Nanobody swaps against a Schistosoma haematobium phosphatase

An arginine on one of the target's helices stands out at this site, supplying the starting interface with its salt bridge. The target is a protein tyrosine phosphatase from Schistosoma haematobium, possibly a single domain of it, and the binder is a nanobody. All structures here are models, so every effect on binding is a prediction and not a measurement.

Target sequence: MDEIIPGLWLGPMPFAENISVLKRNGIMSILTLDILPLDCNVFKGFNMKFLYLRDEPSQDLLEILEDALSFIDESIKNNSNILVHCAMGVSRSASVVIAYLMRRNHLSYEEAYNIVSTKRSIL

Starting nanobody: QVQLQESGGGLVQAGGSLRLSCAASGTIDDVLMMGWYRQAPGKERELVASIFINGKTNYADSVKGRFTISRDNAKNTVYLQMNSLKPEDTAVYYCAVLKPDPDRPGDLVFYWGQGTQVTVSS

Modelled complex:
Amino acid sequence: MDEIIPGLWLGPMPFAENISVLKRNGIMSILTLDILPLDCNVFKGFNMKFLYLRDEPSQDLLEILEDALSFIDESIKNNSNILVHCAMGVSRSASVVIAYLMRRNHLSYEEAYNIVSTKRSIL
Amino acid sequence: QVQLQESGGGLVQAGGSLRLSCAASGTIDDVLMMGWYRQAPGKERELVASIFINGKTNYADSVKGRFTISRDNAKNTVYLQMNSLKPEDTAVYYCAVLKPDPDRPGDLVFYWGQGTQVTVSS
């Protein structure tokens, strides 16, 4: 997982063994963009949000975009570092992080994409 | 705080060349992008060229093949080589730096130079 901007992390699906790494990086919020949520018993104590999103070309991103961006913004404003993830952290979650940078900072797609790809080269 | 010092503007005939320079200083360890924007009279400021910390570049369609952005990391200086200049390139050219805002988590902030005039006569 990679820190894209201070407090905003992008990565693959976390497992129980990743909890110590999440905590060491100050991550207390998790946004899951996938077909199944994380196990809330495994990730107890995290502020979690799940938004259903298939990994396919569709308008599904637009349907969940406002909820996703609001959760990211609220987490950062409350000094809670946030992990945004899907299965691999290269498609669905990357698209949401790009959209967040575009809206929050009035960036073009190319500007936001290049910032993300600078920090996470496997896009 | 970021300080930007621009140089290299001026008057040139169509078909000519200019090289703009911008030296950045201050809190620049976390810079994500450096670039050049321009504003012609009565128009909005627009991106001309940008260079990211990984060396990737981006250009406006109107300048591709004519302009080249480059960076000297040792001097924290970005350059814009402008070749085959056209009267339509006449504008004030602004150096810009984009970095995280130290006071507002989640925000990025642009720092701007004062601008340098480029005038291309026909």

Numbering runs sequentially along each chain, without an antibody scheme. That arginine is target Arg104, paired with Asp107 in the binder's CDR3. The same loop reaches target Pro6, Asn105 and Leu107. CDR1, CDR2 and framework Tyr37 face a helix bearing target Glu110, Glu111, Asn114, Ile115 and Thr118. Each round changes the incumbent, the best design so far.

Round 1 is L32I/G106L. Binder Leu32 in CDR1 rests against target Ile115, while Gly106 in CDR3 only grazes target Ile5, Ile76, Tyr100, Arg104 and Asn105. Predicted affinity decreases sharply. The complex cannot be modeled reliably, so there are no new contacts to read, and either swap could be responsible.

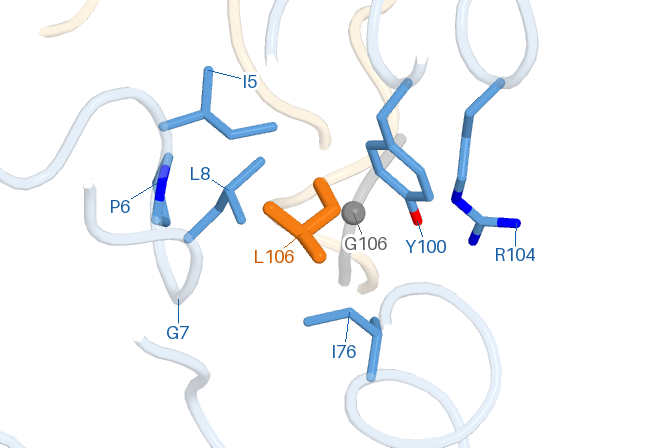
G106L near target Ile5, Ile76, Tyr100 and Arg104, with the old side chain gray, the new one orange and target residues blue. These views use one predicted model apiece and draw its polar contacts as dashes; the text follows the consensus of the predictions, so the two can differ.

Round 2 pairs two CDR2 swaps, F52I/N54H. Binder Phe52 lies across target Glu111, Asn114 and Ile115, and Asn54 touches and hydrogen-bonds to target Thr118. The result is a large predicted loss, with no dependable binding geometry. Isoleucine may cover the helix less well than a flat ring, though the bulkier histidine could also be at fault.

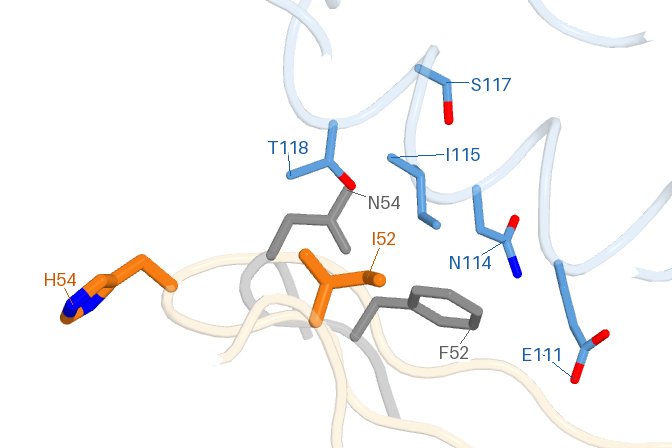
F52I/N54H beside target Glu111, Asn114, Ile115 and Thr118.

Round 3 tries L32Q alone, at the binder leucine touching target Ile115. The variant is predicted to bind much worse, and its placement becomes uncertain. Glutamine is similar in size but ends in a polar amide, which probably makes a poor partner for a hydrocarbon side chain.

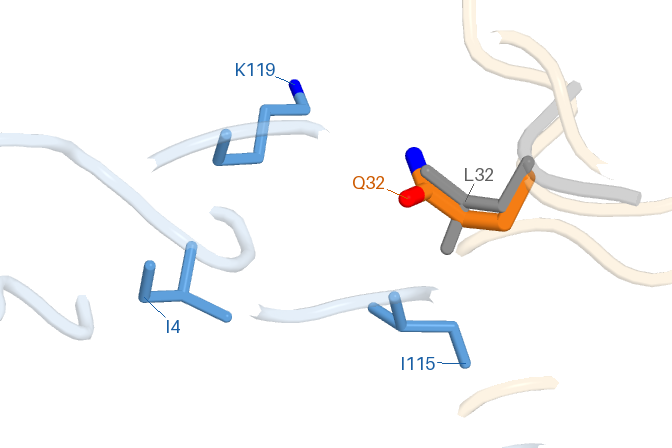
L32Q with target Ile4, Ile115 and Lys119.

Round 4 is I53A, shortening a CDR2 side chain that leans on target Thr118. Predicted affinity increases, and this design becomes the incumbent. Ala53 only brushes the threonine, so the contacts do not explain the gain. Perhaps the smaller residue lets the loop settle more comfortably.

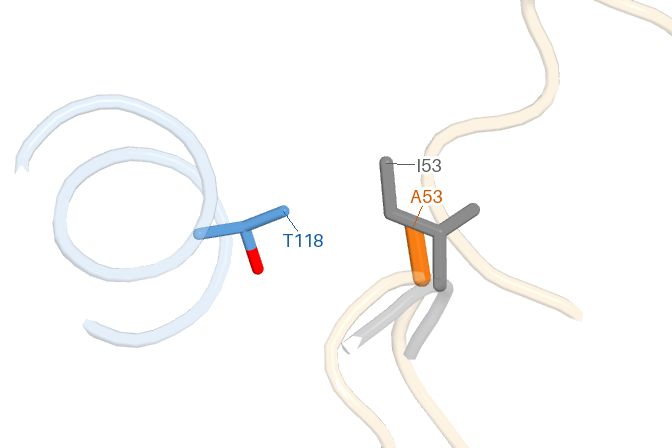
I53A next to target Thr118.

Round 5 puts two aromatics into CDR3 with L98Y/L108F. Binder Leu98 contacts target Leu107, and binder Leu108 sits against target Asn105, hydrogen-bonding to it through the backbone. A steep predicted loss follows, and the model finds no convincing arrangement. One or both rings may be too bulky for the space the leucines occupy.

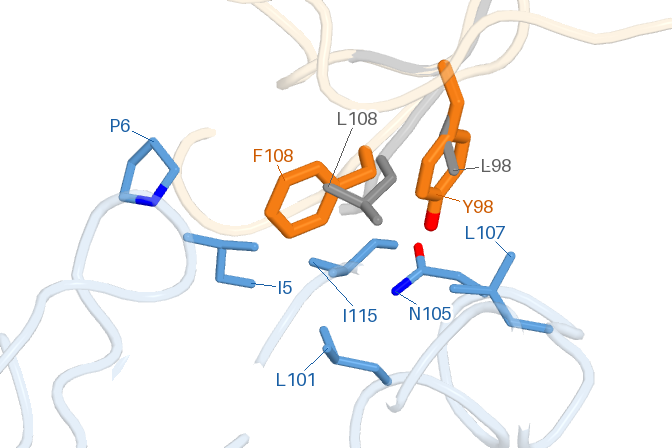
L98Y/L108F, overlaid on the earlier design's pose, near target Ile5, Asn105 and Leu107.

Round 6 is K56Y/G106T. Binder Lys56 in CDR2 skims target Asn114 and Ser117, and Gly106 lightly meets the patch around target Ile5, Ile76 and Tyr100. This pair is predicted to bind far worse, with no trustworthy complex to inspect. Threonine's hydroxyl may be unwelcome in that largely nonpolar patch, but the loss of the lysine cannot be ruled out as the cause.

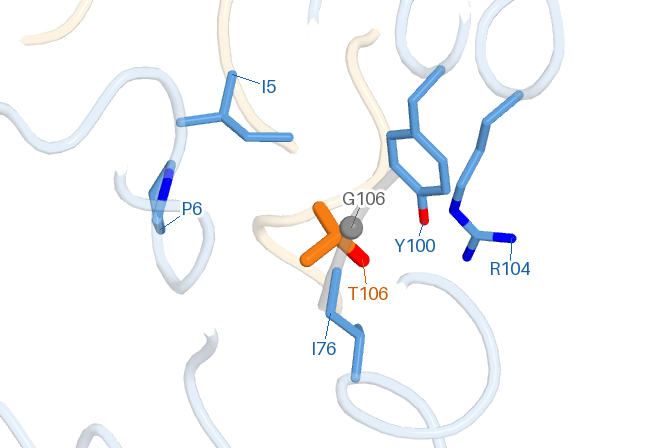
G106T among target Ile5, Pro6, Ile76, Tyr100 and Arg104.

Round 7 combines V31I/F110R. Binder Val31 in CDR1 has no lasting contact with the target, and Phe110 in CDR3 rests on target Leu107. The pair brings a predicted gain, and both swaps carry forward. Binder Arg110 forms a salt bridge with target Glu111, Ile31 still makes no consistent contact, and Gly106 picks up a backbone hydrogen bond to target Asn105. The charge pair is the likelier explanation, although it is not tested alone.

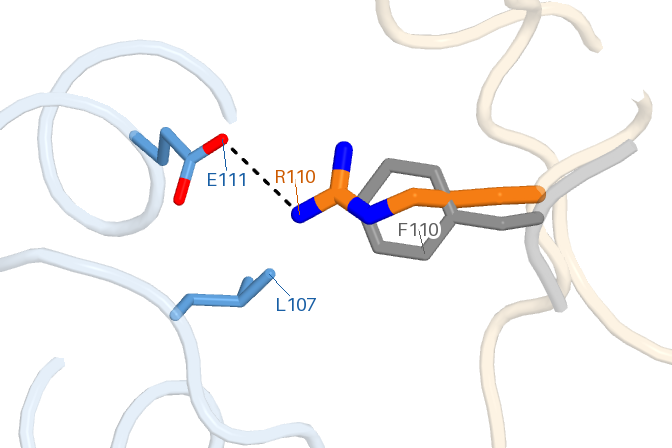
F110R with target Leu107 and Glu111.

Round 8 is F52N/D107Y. In the incumbent, binder Phe52 covers target Glu111 and Asn114, and Asp107 holds the salt bridge to target Arg104. Predicted affinity decreases greatly. Asn52 hydrogen-bonds to target Thr118 and the backbone of Asn114, while Tyr107 lies against the arginine without balancing its charge. Binder Met33, Tyr37 and Leu98 gain contacts, but Leu32 leaves target Ile115 and Gly106 loses its hydrogen bond. The additions apparently cannot repay the lost nonpolar contact and ion pair.

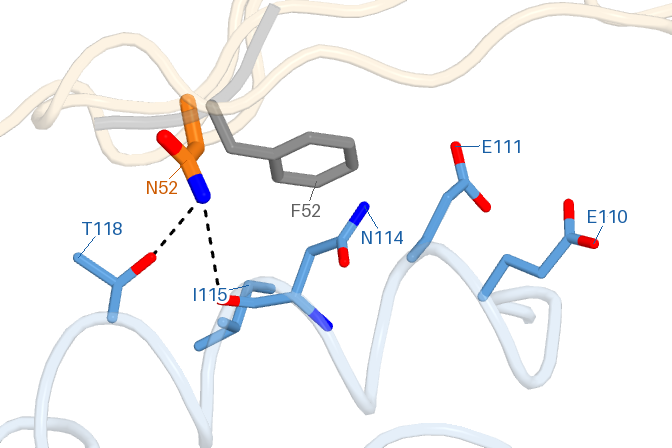
F52N facing target Glu111, Asn114, Ile115 and Thr118.

Round 9 tests K56D/P100Y. Binder Lys56 now lies along target Asn114, and Pro100 in CDR3 meets target Pro6. The design is predicted to bind worse. Asp56 hydrogen-bonds to target Thr118, and the new tyrosine reaches both target Ile5 and Pro6. Binder Tyr37 engages target Glu111, while Phe52 shifts from that glutamate to Thr118, which Asn54 no longer presses against. The cost may come from this CDR2 rearrangement or from giving up proline's rigidity.

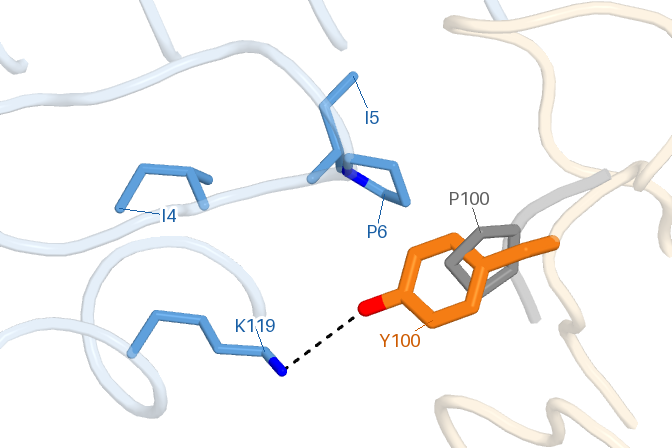
P100Y beside target Ile4, Ile5, Pro6 and Lys119.

Round 10 is A53T/R110F. Binder Ala53 has only a glancing contact with target Thr118, and Arg110 is paired with target Glu111. The outcome is a predicted loss. Thr53 is as loosely engaged as the alanine, and Phe110 merely grazes target Leu107 and Glu111. Hydrogen bonds appear from binder Tyr37 to target Glu111 and from Lys56 to target Ser117. Losing the salt bridge plausibly outweighs them, in line with round 7, though the larger residue at 53 may contribute.

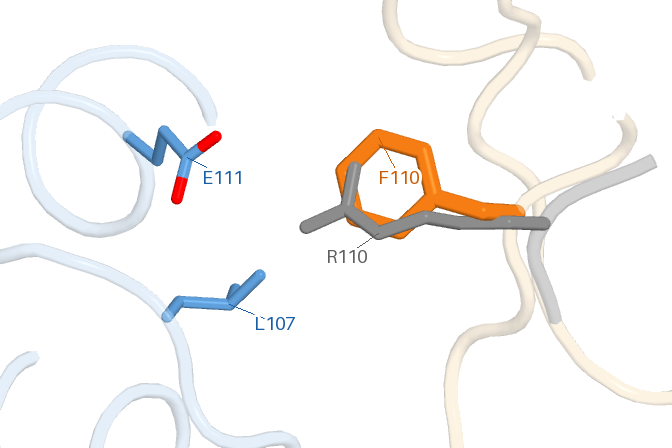
R110F near target Leu107 and Glu111.

Round 11 makes F52D/R110Y, replacing the binder ring over target Glu111 and Asn114 and the arginine paired with Glu111. Predicted affinity decreases steeply, and no reliable complex emerges. Together the swaps remove a positive partner from the glutamate and put a negative charge near it, a likely source of repulsion.

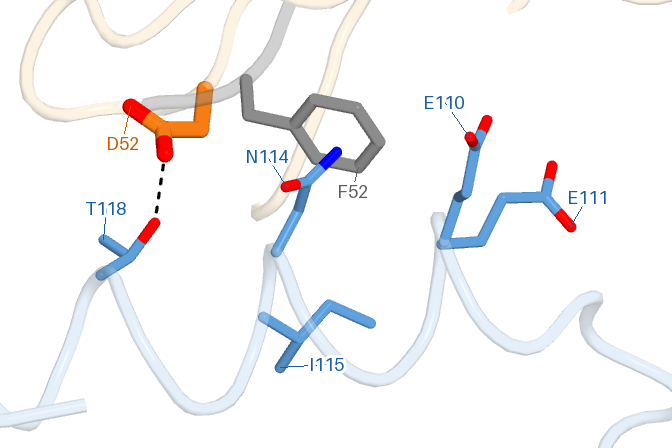
F52D with target Glu110, Glu111, Asn114 and Ile115.

Round 12 is K56R/P105L. Binder Lys56 contacts target Asn114, and Pro105 in CDR3 just reaches target Ile76, Asn79 and Arg104. The variant is predicted to bind better and takes over as incumbent. Arg56 hydrogen-bonds to target Ser117, and Leu105 settles against target Pro6, Gly7 and Ile76. Leucine seems to bury nonpolar surface that proline leaves mostly open, though either swap could be helping.

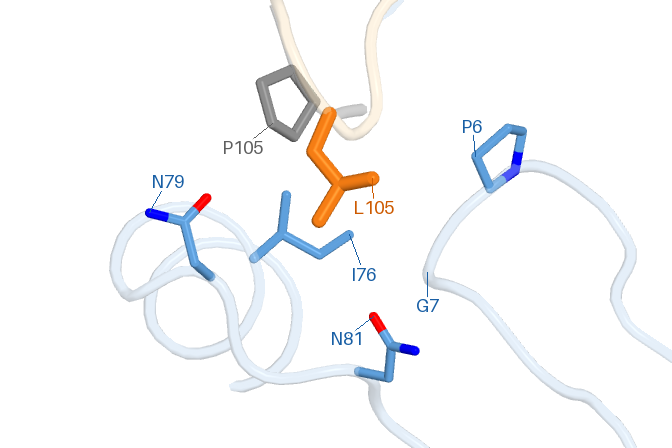
P105L among target Pro6, Gly7, Ile76, Asn79 and Asn81.

Round 13 tries L105F/D107W. Binder Leu105 sits on target Pro6, Gly7 and Ile76, and Asp107 pairs with target Arg104. There is a large predicted loss, and the nanobody's position is poorly defined. As in round 8, an aromatic displaces the aspartate and its charge, which may account for the result, but the ring at 105 could also crowd the loop.

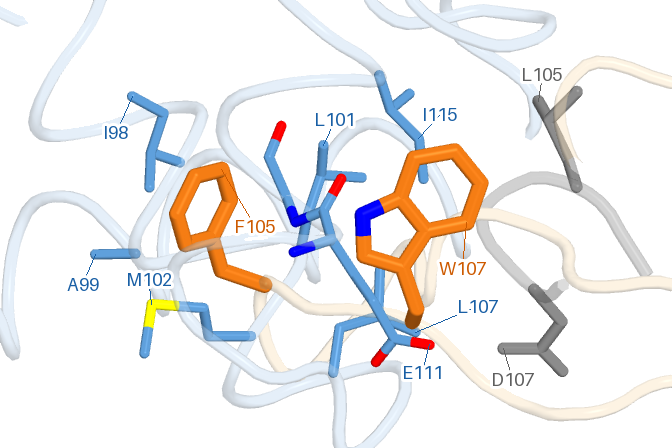
L105F/D107W, overlaid on the earlier design's pose, with target Leu101, Leu107, Glu111 and Ile115.

Round 14 is R56K/N58D, both in CDR2. Binder Arg56 hydrogen-bonds to target Ser117, and Asn58 now only skims target Glu110. Predicted affinity is essentially unchanged, so the incumbent stays. Lys56 hydrogen-bonds to target Asn114 instead, and Asp58 remains at the fringe of Glu110. Unless the two effects cancel, either basic residue serves at 56, which points to Leu105 as the main contributor in round 12.

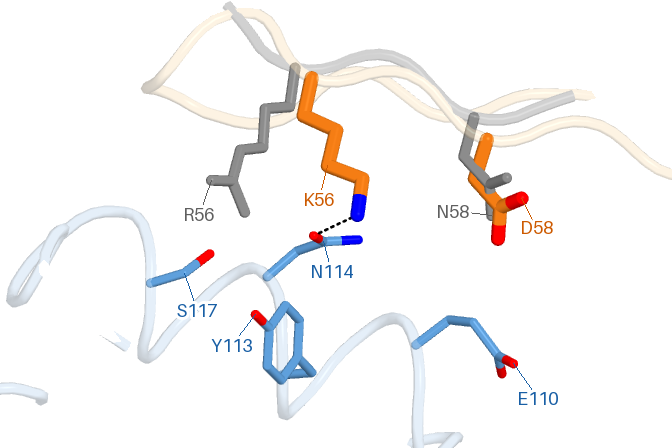
R56K/N58D alongside target Glu110, Tyr113, Asn114 and Ser117.

Round 15 pairs L32D/G106H. Binder Leu32 touches target Ile115, and the backbone of Gly106 hydrogen-bonds to target Asn105. The design is predicted to bind far worse and yields no credible model of the complex. A carboxylate against isoleucine is probably costly, echoing the glutamine in round 3, so the effect of the histidine cannot be read separately.

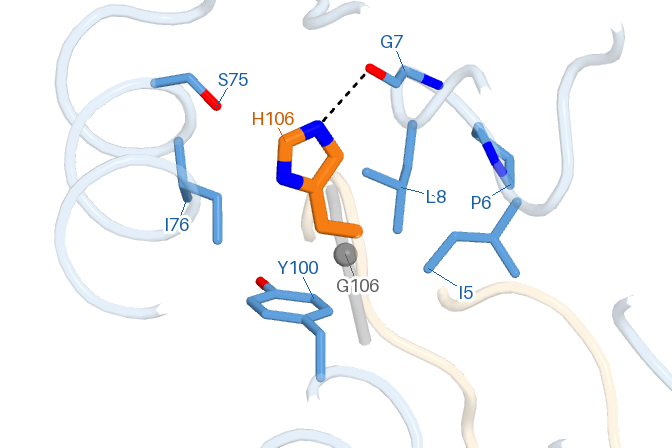
G106H near target Ile5, Pro6, Ile76 and Tyr100.

Round 16 is G106V/V109I, both in CDR3. Binder Gly106 offers its backbone hydrogen bond to target Asn105, and Val109 makes no persistent contact. Predicted affinity increases, and both swaps are kept. Val106 nestles among target Ile5, Ile76, Tyr100 and Arg104, retains the Asn105 bond and adds a backbone-to-backbone hydrogen bond with target Pro6. Ile109 stays out of steady contact. Elsewhere, binder Arg56 bonds to target Asn114 and Leu108 reaches target Leu107, while Leu105 loses target Gly7 and the binder's own Arg104 comes close to target Arg104, a possible repulsion. Valine likely drives the gain by filling a small nonpolar hollow. Leucine and histidine may be too large there and threonine too polar, but each came with another swap that could explain its result.

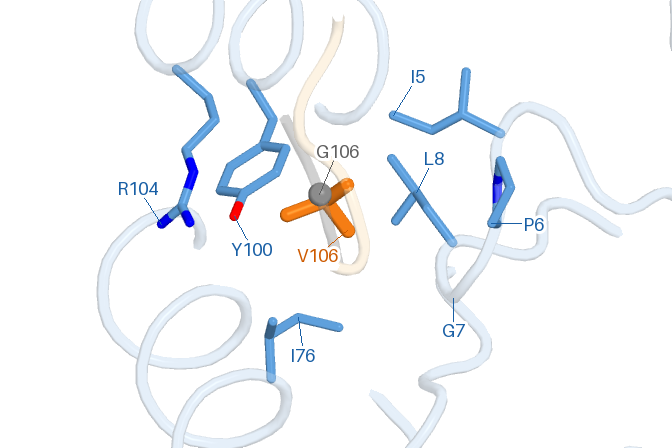
G106V among target Ile5, Pro6, Ile76, Tyr100 and Arg104.

The best design overall is the round 16 incumbent, carrying V31I/I53A/K56R/P105L/G106V/V109I/F110R. It is predicted to bind far better than the starting nanobody, and its interface is modeled with confidence.

Final nanobody: QVQLQESGGGLVQAGGSLRLSCAASGTIDDILMMGWYRQAPGKERELVASIFANGRTNYADSVKGRFTISRDNAKNTVYLQMNSLKPEDTAVYYCAVLKPDPDRLVDLIRYWGQGTQVTVSS

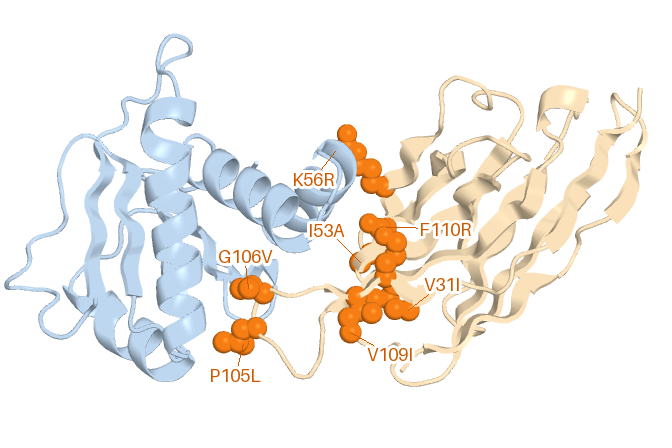
The whole final complex, with the target pale blue, the binder pale orange and side chains that differ from the start as orange spheres.

The predictions favor a CDR3 that combines modest nonpolar side chains with matched charges. Binder Leu105, Val106 and Leu108 cover the surface around target Ile5, Pro6, Ile76 and Tyr100, Pro100 meets target Pro6, and backbone hydrogen bonds tie the loop to target Pro6 and Asn105. An acid at binder 107 suits target Arg104, and an arginine at binder 110 suits target Glu111, which also hydrogen-bonds to framework Tyr37.

Along the helix, the models favor leucine at binder 32 against target Ile115, phenylalanine at 52 over target Glu111 and Asn114, a small residue at 53, asparagine at 54 beside target Thr118, and arginine or lysine at 56 near target Asn114 and Ser117. They argue against polar residues at 32, giving up the ring at 52, breaking either salt bridge, and adding aromatic bulk to CDR3. Only the warning at 32 and the preference at 53 rest on single swaps, and the remainder is inferred from pairs.